# Redesigning a nanobody against a CPCC domain protein

Our target is a cysteine-rich CPCC domain-containing protein from Paenibacillaceae.

Target sequence: MGYICPVCGYDELEKQPYDEKGNESFEICVCCSFEFGVDDMLYTFETYRMEWLSNGAKWLFDTRRSGNWNADEQLKNIDRIKPMYIPYHRPPKP

Starting nanobody, numbered sequentially along the chain: EVQLVESGGGQVETGGSLRLSCQASGSIDSFRTLAWFRQRPGKEREFVATIQSGGGSITYGSSVKGRFTISRDNAKSTVYLQMNSLKPEDTAVYYCYAKDLLFRSWGQGTQVTVSS

Backbone model:
């Protein structure tokens, strides 16, 4: 099991989105398309998530989606992220 | 896929002004986010300014607030960055960014050089 996307709960990210010091990975979530180090300057996780959900929770790489996938179940994974890996920030924060 | 091309970069003295343009190959009305980023020599890409169509909000990076202005012209499919009171630390490649939800586009960048 990989790292968890703080936006959509996808749980097979190759890199930790943010390390314990808040350094961004610049990984792109294959599910919701959030880029850690770019989109976090433009959106909060919550505003991006709401837009993503309201537009049908579509996958960036749909071939990675399982046939029984459910967005509401995936979102539960967010609660498993240790707080030290969620940066406290207000966009934008240059 | 929408392509973005920046222009308007160049060399300017400290205190000077430049206006960057970002021409899109298609309509920019549908993009949720239009933004400028920059990459200073040896540094990671950093946020400069954003204008969001869904909420209409404009936000600037702290180092440029009050000096730079982002705008758009939907009829010309163009995003602008007006840069005033330029400083040597503004020397960077400036990149245009657009995202509609899942898909993003980056421009190739335009060089801005601010001399002492």
């Amino acid at each position: 099991m990989g790292y968890i996307c703080p936006v959509c709960g996808y749980d097979e990210l190759e890199k930790q989105p943010y390390d314990e010091k808040g350094n961004e990975s610049f990984e792109i979530c294959v599910c919701c398309s959030f880029e850690f180090g770019v989109d976090d300057m433009l959106y909060t996780f919550e505003t991006y998530r709401m837009e993503w959900l309201s537009n049908g929770a579509k996958w960036l790489f749909d071939t990675r989606r399982s046939g029984n996938w459910n967005a509401d179940e995936q979102l539960k994974n967010i609660d498993r992220i240790k707080p030290m890996y969620i940066p406290y920030h207000r966009p934008p924060k240059p | 896929e929408v392509q973005l091309v920046e222009s308007g970069g160049g060399q300017v003295e400290t205190g000077g002004s430049l206006r960057l343009s970002c021409q899109a190959s298609g309509s920019i009305d549908s993009f949720r986010t239009l933004a400028w980023f920059r990459q200073r020599p040896g540094k990671e890409r950093e946020f400069v300014a954003t204008i969001q169509s869904g909420g209409g909000s404009i936000t600037y990076g702290s180092s440029v607030k009050g000096r730079f202005t982002i705008s758009r012209d939907n009829a010309k499919s163009t995003v602008y960055l007006q840069m005033n009171s330029l400083k040597p630390e503004d020397t960077a490649v400036y990149y245009c960014y657009a995202k509609d939800l899942l898909f993003r586009s980056w421009g190739q960048g335009t060089q801005v050089t601010v001399s002492s």

Every structure and outcome you will meet here is a computer prediction, with nothing measured in the lab.

## 1. R32K/K99T/F103R/R104Y

We begin with R32K/K99T/F103R/R104Y. In CDR1, Arg32 forms a salt bridge with target Glu51. In CDR3, Lys99 pairs with target Asp39, Phe103 rests on target Leu60, and Arg104 bridges target Glu35 and Asp39.

As far as predicted binding goes, this mutant is strongly detrimental. It has no reliable pose. Removing both partners of Asp39 is a plausible cause, but we cannot separate the replacements. The starting design remains our reference.

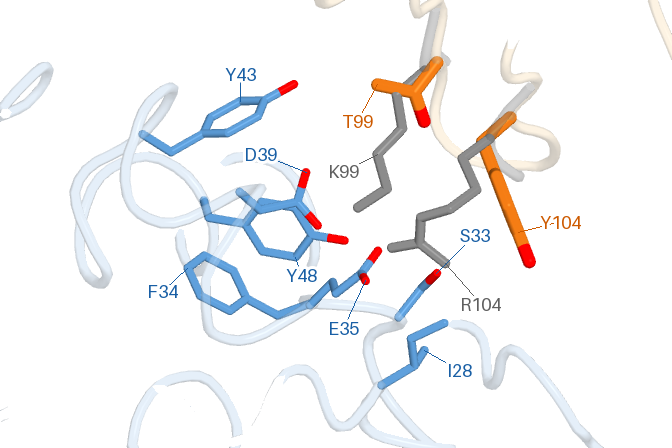
R104Y and K99T overlaid on the reference pose near target Ser33, Glu35 and Asp39, with old side chains gray, new ones orange and target residues blue. Dashes in these pictures mark polar contacts in a single prediction; the text counts only contacts that most of the models share.

## 2. T33F

Next is T33F, in CDR1. Thr33 lies against target Leu42 and hydrogen-bonds to target Tyr43.

For binding to the target, this replacement is predicted to be beneficial. Phe33 gives up the hydrogen bond and packs against both residues, while binder Lys99 gains a bond to target Ser33. The nonpolar ring suits these neighbors, though the gain may also come from adjustments elsewhere. This mutant becomes the reference.

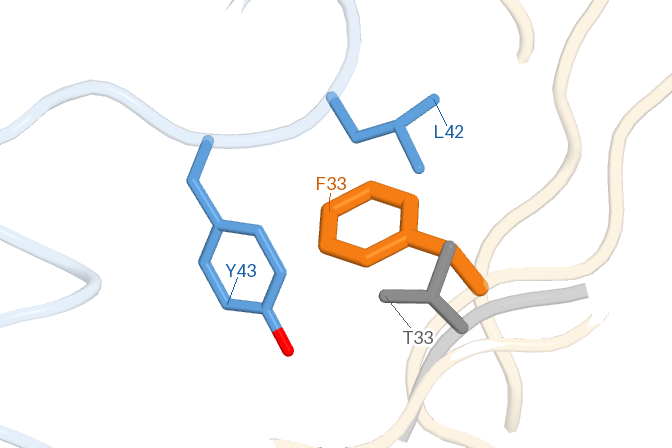
T33F beside target Leu42 and Tyr43.

## 3. F33V/T50E/L101W/R104H

Now take F33V/T50E/L101W/R104H. Phe33 and CDR2's Thr50 both touch target Leu42. In CDR3, Leu101 nestles among target Tyr48, Glu51, Trp52 and Asn55, and Arg104 holds its salt bridges.

Compared with the reference, this mutant produces much looser predicted binding, with no dependable placement. A carboxylate beside the target's leucine could be costly, as could the bulky tryptophan or the lost arginine.

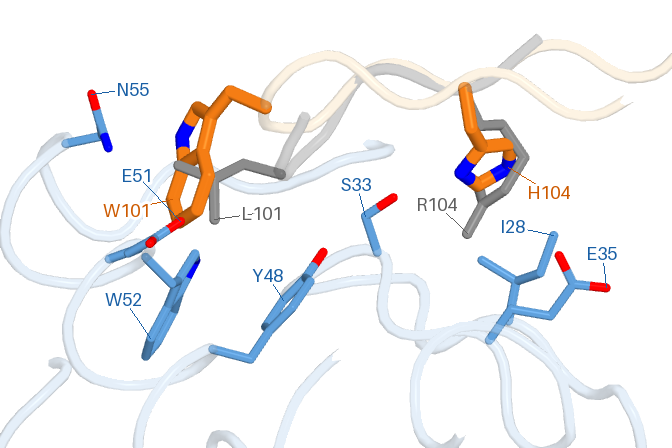
L101W and R104H with target Ser33, Glu35, Tyr48 and Trp52.

## 4. R32K/Y97D/K99I/R104L

Let's look at R32K/Y97D/K99I/R104L. Arg32 pairs with target Glu51. Tyr97, at the base of CDR3, covers target Val38 and Leu42 and joins Lys99 and Arg104 in bonding to target Asp39.

The predicted call: it sharply reduces binding. No convincing complex emerges. Target Asp39 loses three partners and is offered another negative charge, a likely source of trouble.

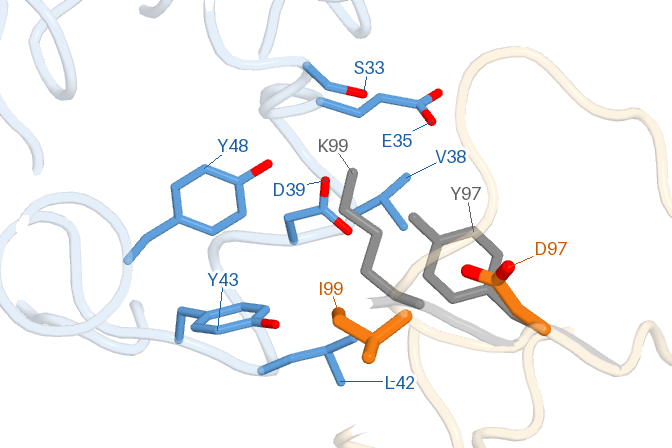
K99I and Y97D overlaid on the reference pose near target Val38, Asp39 and Leu42.

## 5. Y97L/L101R/L102N/R104H

Y97L/L101R/L102N/R104H stays within CDR3. Tyr97 and Arg104 bond to target Asp39, Leu101 lies against target Tyr48 and Trp52, and Leu102 touches target Cys32, Ser33, Lys58 and Trp59.

Against the reference, this set is predicted to underperform badly, and its pose is uncertain. Both leucines turn polar while the tyrosine hydroxyl and arginine disappear, so packing and hydrogen bonding may suffer together.

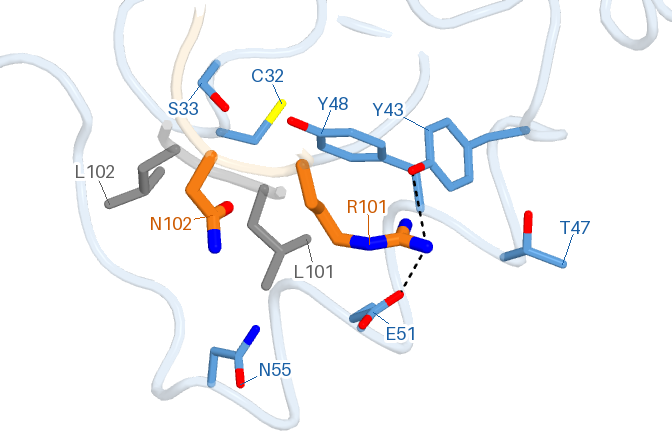
L101R and L102N near target Cys32, Ser33, Tyr48 and Glu51.

## 6. K99L

Here we have K99L alone. Lys99 forms a salt bridge with target Asp39, hydrogen-bonds to target Ser33 and lies along target Tyr48.

As far as binding goes, the replacement is predicted to be highly detrimental, leaving no trustworthy pose. This time we can blame one position. Leucine offers neither charge nor a side-chain hydrogen bond, which this polar site probably needs.

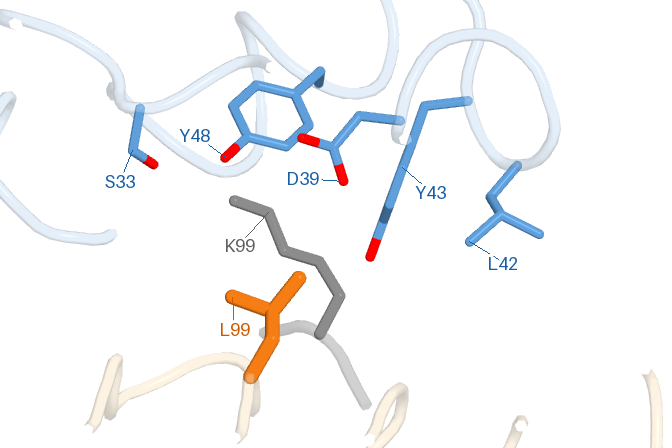
K99L with target Ser33, Asp39 and Tyr48.

## 7. F33G

F33G removes the ring that sits against target Leu42 and Tyr43.

For predicted binding, the change is essentially inconsequential. The backbone of Gly33 hydrogen-bonds to target Tyr43, and binder Ala35, Phe37 and Gln52 pick up contacts with target Leu42, while some other contacts go. Neighbors seem able to compensate for the ring. The reference keeps Phe33.

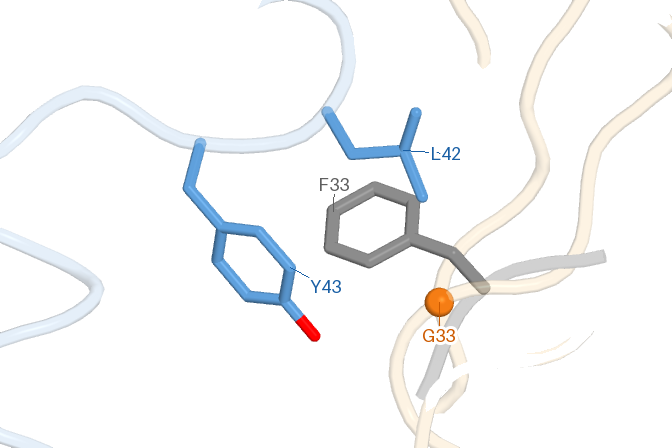
F33G beside target Leu42 and Tyr43.

## 8. F33Y/T50V/Y97F/L101Y

Consider F33Y/T50V/Y97F/L101Y. Phe33, Thr50 and Tyr97 surround target Leu42, with Tyr97 also bonding to target Asp39. Leu101 sits by target Tyr48 and Trp52.

Relative to the reference, we get far looser predicted binding and no settled pose. These replacements look mild, but Phe97 lacks the hydroxyl for Asp39, and Tyr101 may crowd its site. We cannot tell which matters.

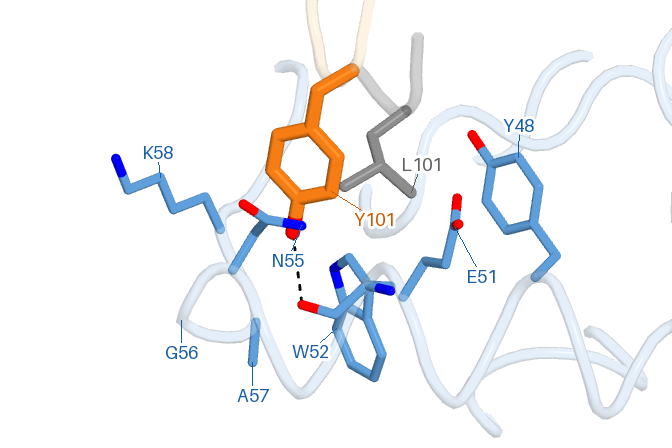
L101Y with target Tyr48, Glu51, Trp52 and Asn55.

## 9. R32K/F33L/L101N/L102A

In R32K/F33L/L101N/L102A, two loops change. Arg32 and Phe33 both touch target Tyr43, and the arginine pairs with target Glu51. The leucines cover target residues including Trp52 and Trp59.

The prediction says this greatly reduces binding. The nanobody cannot be placed with confidence. Every side chain gets smaller, so lost reach and packing could add up.

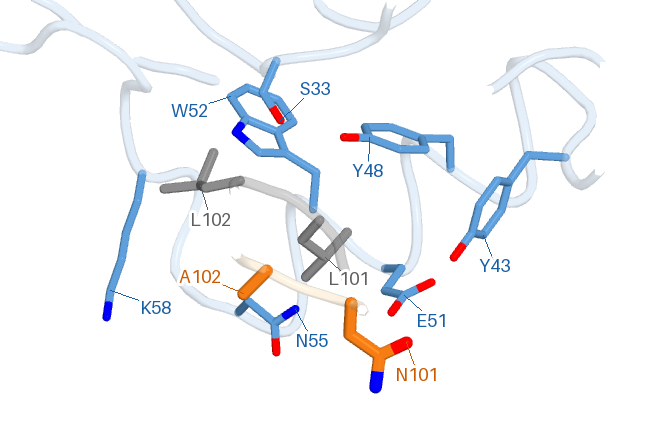
L101N and L102A near target Ser33, Tyr48, Trp52 and Lys58.

## 10. K99F

K99F puts a ring in place of the lysine that contacts target Ser33, Asp39 and Tyr48.

This mutant falls far short of the reference in predicted binding, without a credible pose. Whatever phenylalanine might offer target Tyr48, it apparently cannot make up for the salt bridge and hydrogen bonds.

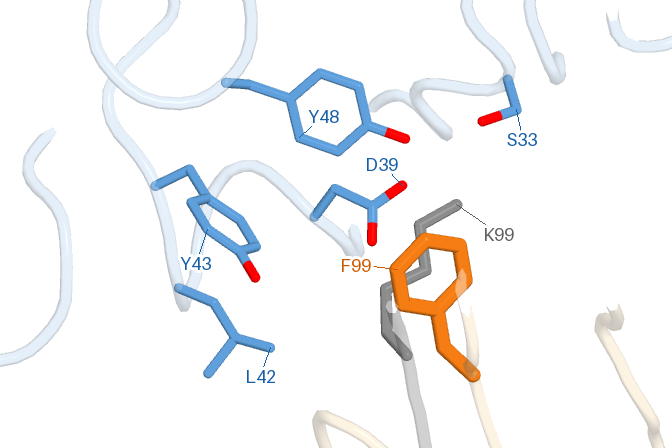
K99F with target Ser33, Asp39 and Tyr48.

## 11. I58S/K99R/D100G/L102P

We turn to I58S/K99R/D100G/L102P. Ile58, in CDR2, has no lasting target contact. Lys99 pairs with target Asp39, Asp100 grazes target Tyr43, and Leu102 packs around target Cys32 and Trp59.

As far as predicted binding goes, this combination is beneficial. Arg99 keeps the salt bridge and hydrogen-bonds to target Tyr48 and the Ser33 backbone. Ser58 and Gly100 only brush the target, and Pro102 makes no persistent contact. Meanwhile, binder Phe47 and Thr59 reach target Pro92 and Pro94, and the Leu101 backbone switches its bond from target Tyr48 to Glu51.

Glycine and proline may reshape CDR3, and removing Asp100 may ease repulsion from the acidic surface. This comparison cannot divide the credit. All four replacements enter the reference.

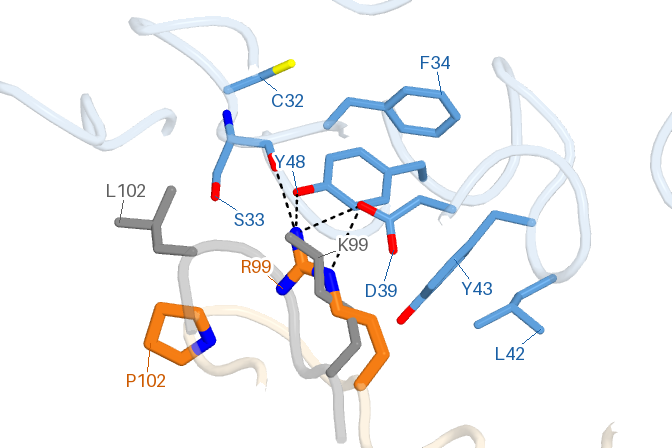
K99R and L102P with target Cys32, Ser33, Asp39 and Tyr48.

## 12. R32L/F33Y/T59K/Y97E

Next comes R32L/F33Y/T59K/Y97E. Arg32 pairs with target Glu51, Phe33 covers target Leu42 and Tyr43, CDR2's Thr59 meets target Pro94, and Tyr97 bonds to target Asp39.

For binding, this set is predicted to be very harmful, and no reliable arrangement appears. Losing a salt bridge while placing glutamate near the target's aspartate could explain it.

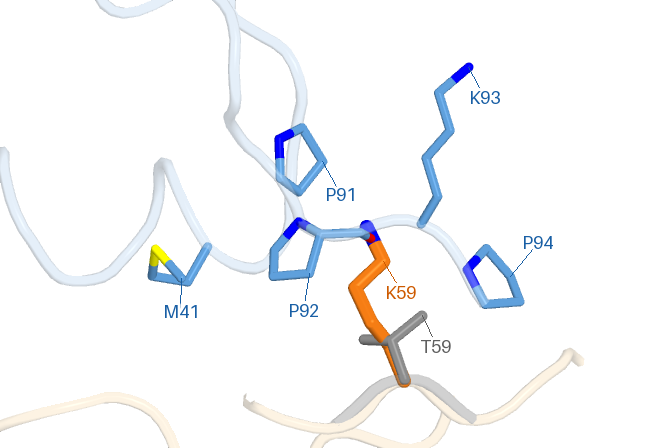
T59K overlaid on the reference pose near target Pro92, Lys93 and Pro94.

## 13. R32N/F33L/R99I/R104N

Now we try R32N/F33L/R99I/R104N. Arg32 pairs with target Glu51, Arg99 and Arg104 share target Asp39 and Ser33, and Phe33 rests on target Leu42 and Tyr43.

Compared with the reference, the mutant produces much weaker predicted binding and no well-defined complex. Three positive charges leave an interface with an acidic target, which probably contributes.

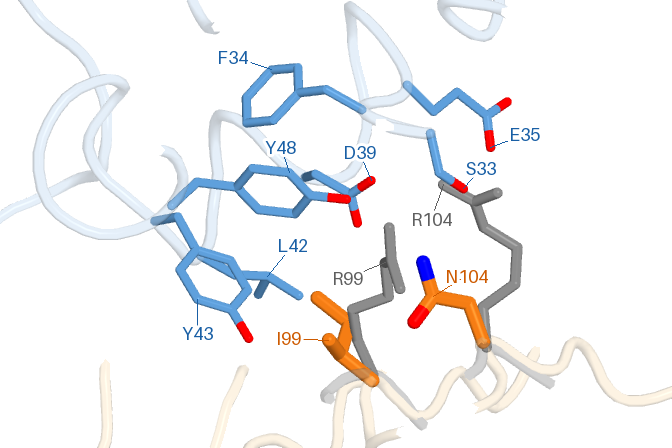
R99I and R104N overlaid on the reference pose near target Ser33, Asp39 and Tyr48.

## 14. R32I

Let's examine R32I by itself. Arg32 lies against target Tyr43 and forms a salt bridge with target Glu51.

The predicted call: it severely reduces binding, leaving the pose in doubt. Short, branched isoleucine cannot pair with glutamate, so arginine's reach and charge appear to matter here.

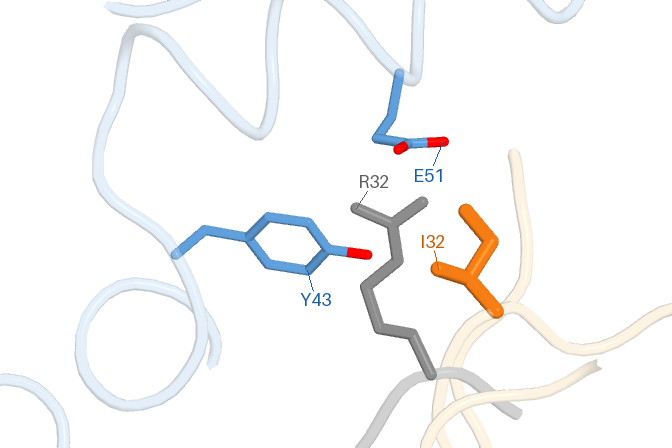
R32I beside target Tyr43 and Glu51.

## 15. R99K

R99K restores the original lysine. Arg99 currently bonds to target Asp39, Tyr48 and the Ser33 backbone.

In predicted binding, this mutant underperforms the reference by a wide margin. Yet Lys99 keeps all those interactions. Binder Leu101 loses its backbone bond to target Glu51, and Arg104 loses a bond to target Ser33 while regaining target Ile28 and Glu35.

These contacts do not readily explain so large a drop. Lysine served in earlier references, so the preference for arginine may depend on the altered loop.

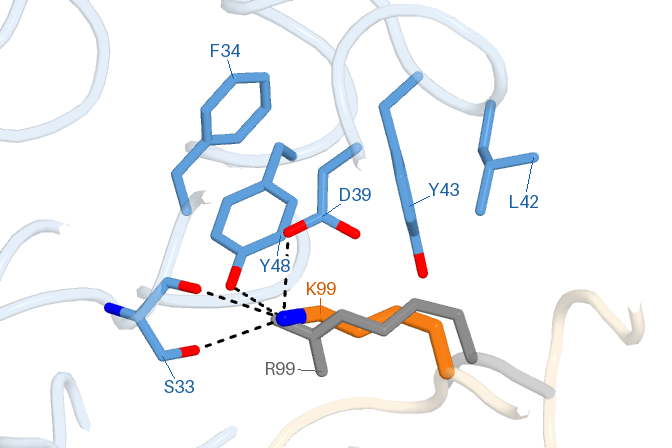
R99K with target Ser33, Asp39, Tyr43 and Tyr48.

## 16. F33K

With F33K, a charged side chain replaces the ring against target Leu42 and Tyr43.

As far as binding goes, the prediction is strongly detrimental. Lys33 still touches both residues and adds a hydrogen bond to the Leu42 backbone. However, binder Arg32 leaves target Tyr43, and binder Phe47 and Thr59 leave the target's prolines. An unpaired charge in this nonpolar patch may be costly enough to shift the nanobody.

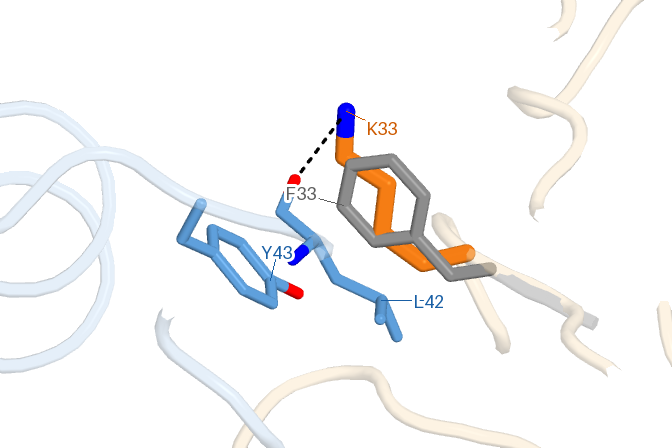
F33K beside target Leu42 and Tyr43.

## 17. S58V/Y97D/G100P/R104S

Consider S58V/Y97D/G100P/R104S. Ser58 skims target Pro94, Gly100 skims target Tyr43 and Glu51, and Tyr97 and Arg104 both engage target Asp39.

For predicted binding, the combination is very harmful, with no convincing pose. Asp39 again loses partners and faces a like charge, and proline may also distort CDR3.

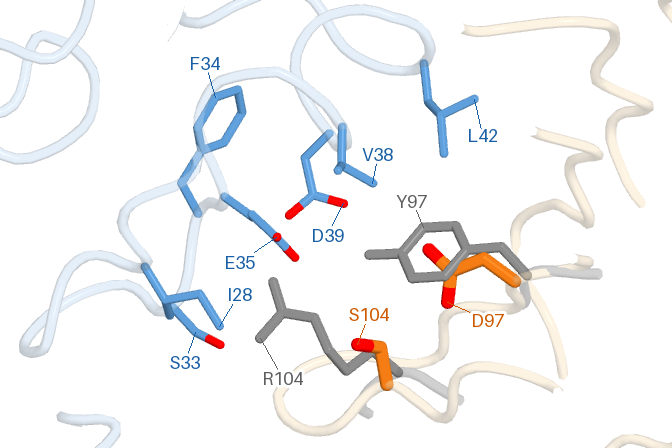
R104S and Y97D overlaid on the reference pose near target Ser33, Val38, Asp39 and Leu42.

## 18. R99I

R99I replaces the arginine linking target Ser33, Asp39 and Tyr48.

Compared with the reference, it produces far looser predicted binding. Ile99 touches only target Tyr43. Binder Arg104 picks up a bond to target Tyr48, but the contacts with target Pro92 and Pro94 vanish. Once more, a nonpolar residue seems unable to satisfy this site.

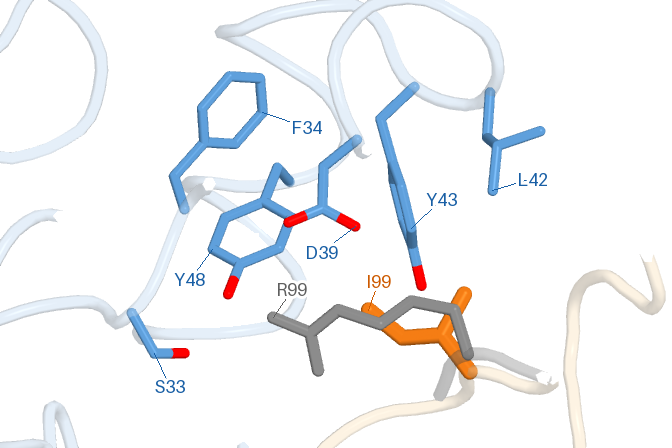
R99I with target Ser33, Asp39, Tyr43 and Tyr48.

## What this target wants

Our best design is mutant 11, carrying T33F/I58S/K99R/D100G/L102P. Its predicted binding is far better than the starting nanobody's, and its interface is modelled with confidence.

Final sequence: EVQLVESGGGQVETGGSLRLSCQASGSIDSFRFLAWFRQRPGKEREFVATIQSGGGSSTYGSSVKGRFTISRDNAKSTVYLQMNSLKPEDTAVYYCYARGLPFRSWGQGTQVTVSS

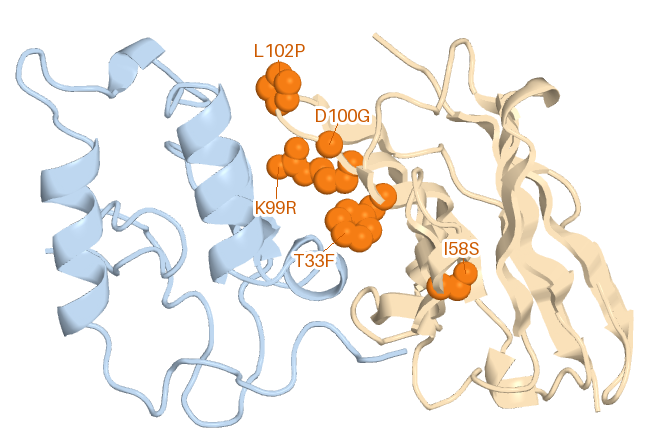
The final complex, with the target pale blue, the nanobody pale orange and side chains that differ from the start as orange spheres.

The predictions favor positive, hydrogen-bonding side chains facing the target's acids: Arg99 at target Asp39, and Arg32 at target Glu51. Single replacements support both, and in the final loop even lysine falls short at 99. Binder Tyr97 and Arg104 also engage Asp39 and look worth keeping, although neither is tested alone.

Around these charges, the models favor largely nonpolar packing. Binder Phe33, Thr50 and Tyr97 cover target Leu42, framework Phe37 and Trp106 meet target Val38, Phe47 meets target Met41 and Pro92, and Leu101 lies against target Tyr48 and Trp52. Position 33 accepts glycine in an earlier reference, so its ring seems dispensable there, and Leu102 can go as part of the changes in mutant 11.

The predictions argue against nonpolar residues at binder position 99, isoleucine at 32 and lysine at 33. More tentatively, since the evidence comes from combined replacements, they also disfavor acidic residues at 97, next to the target's Asp39.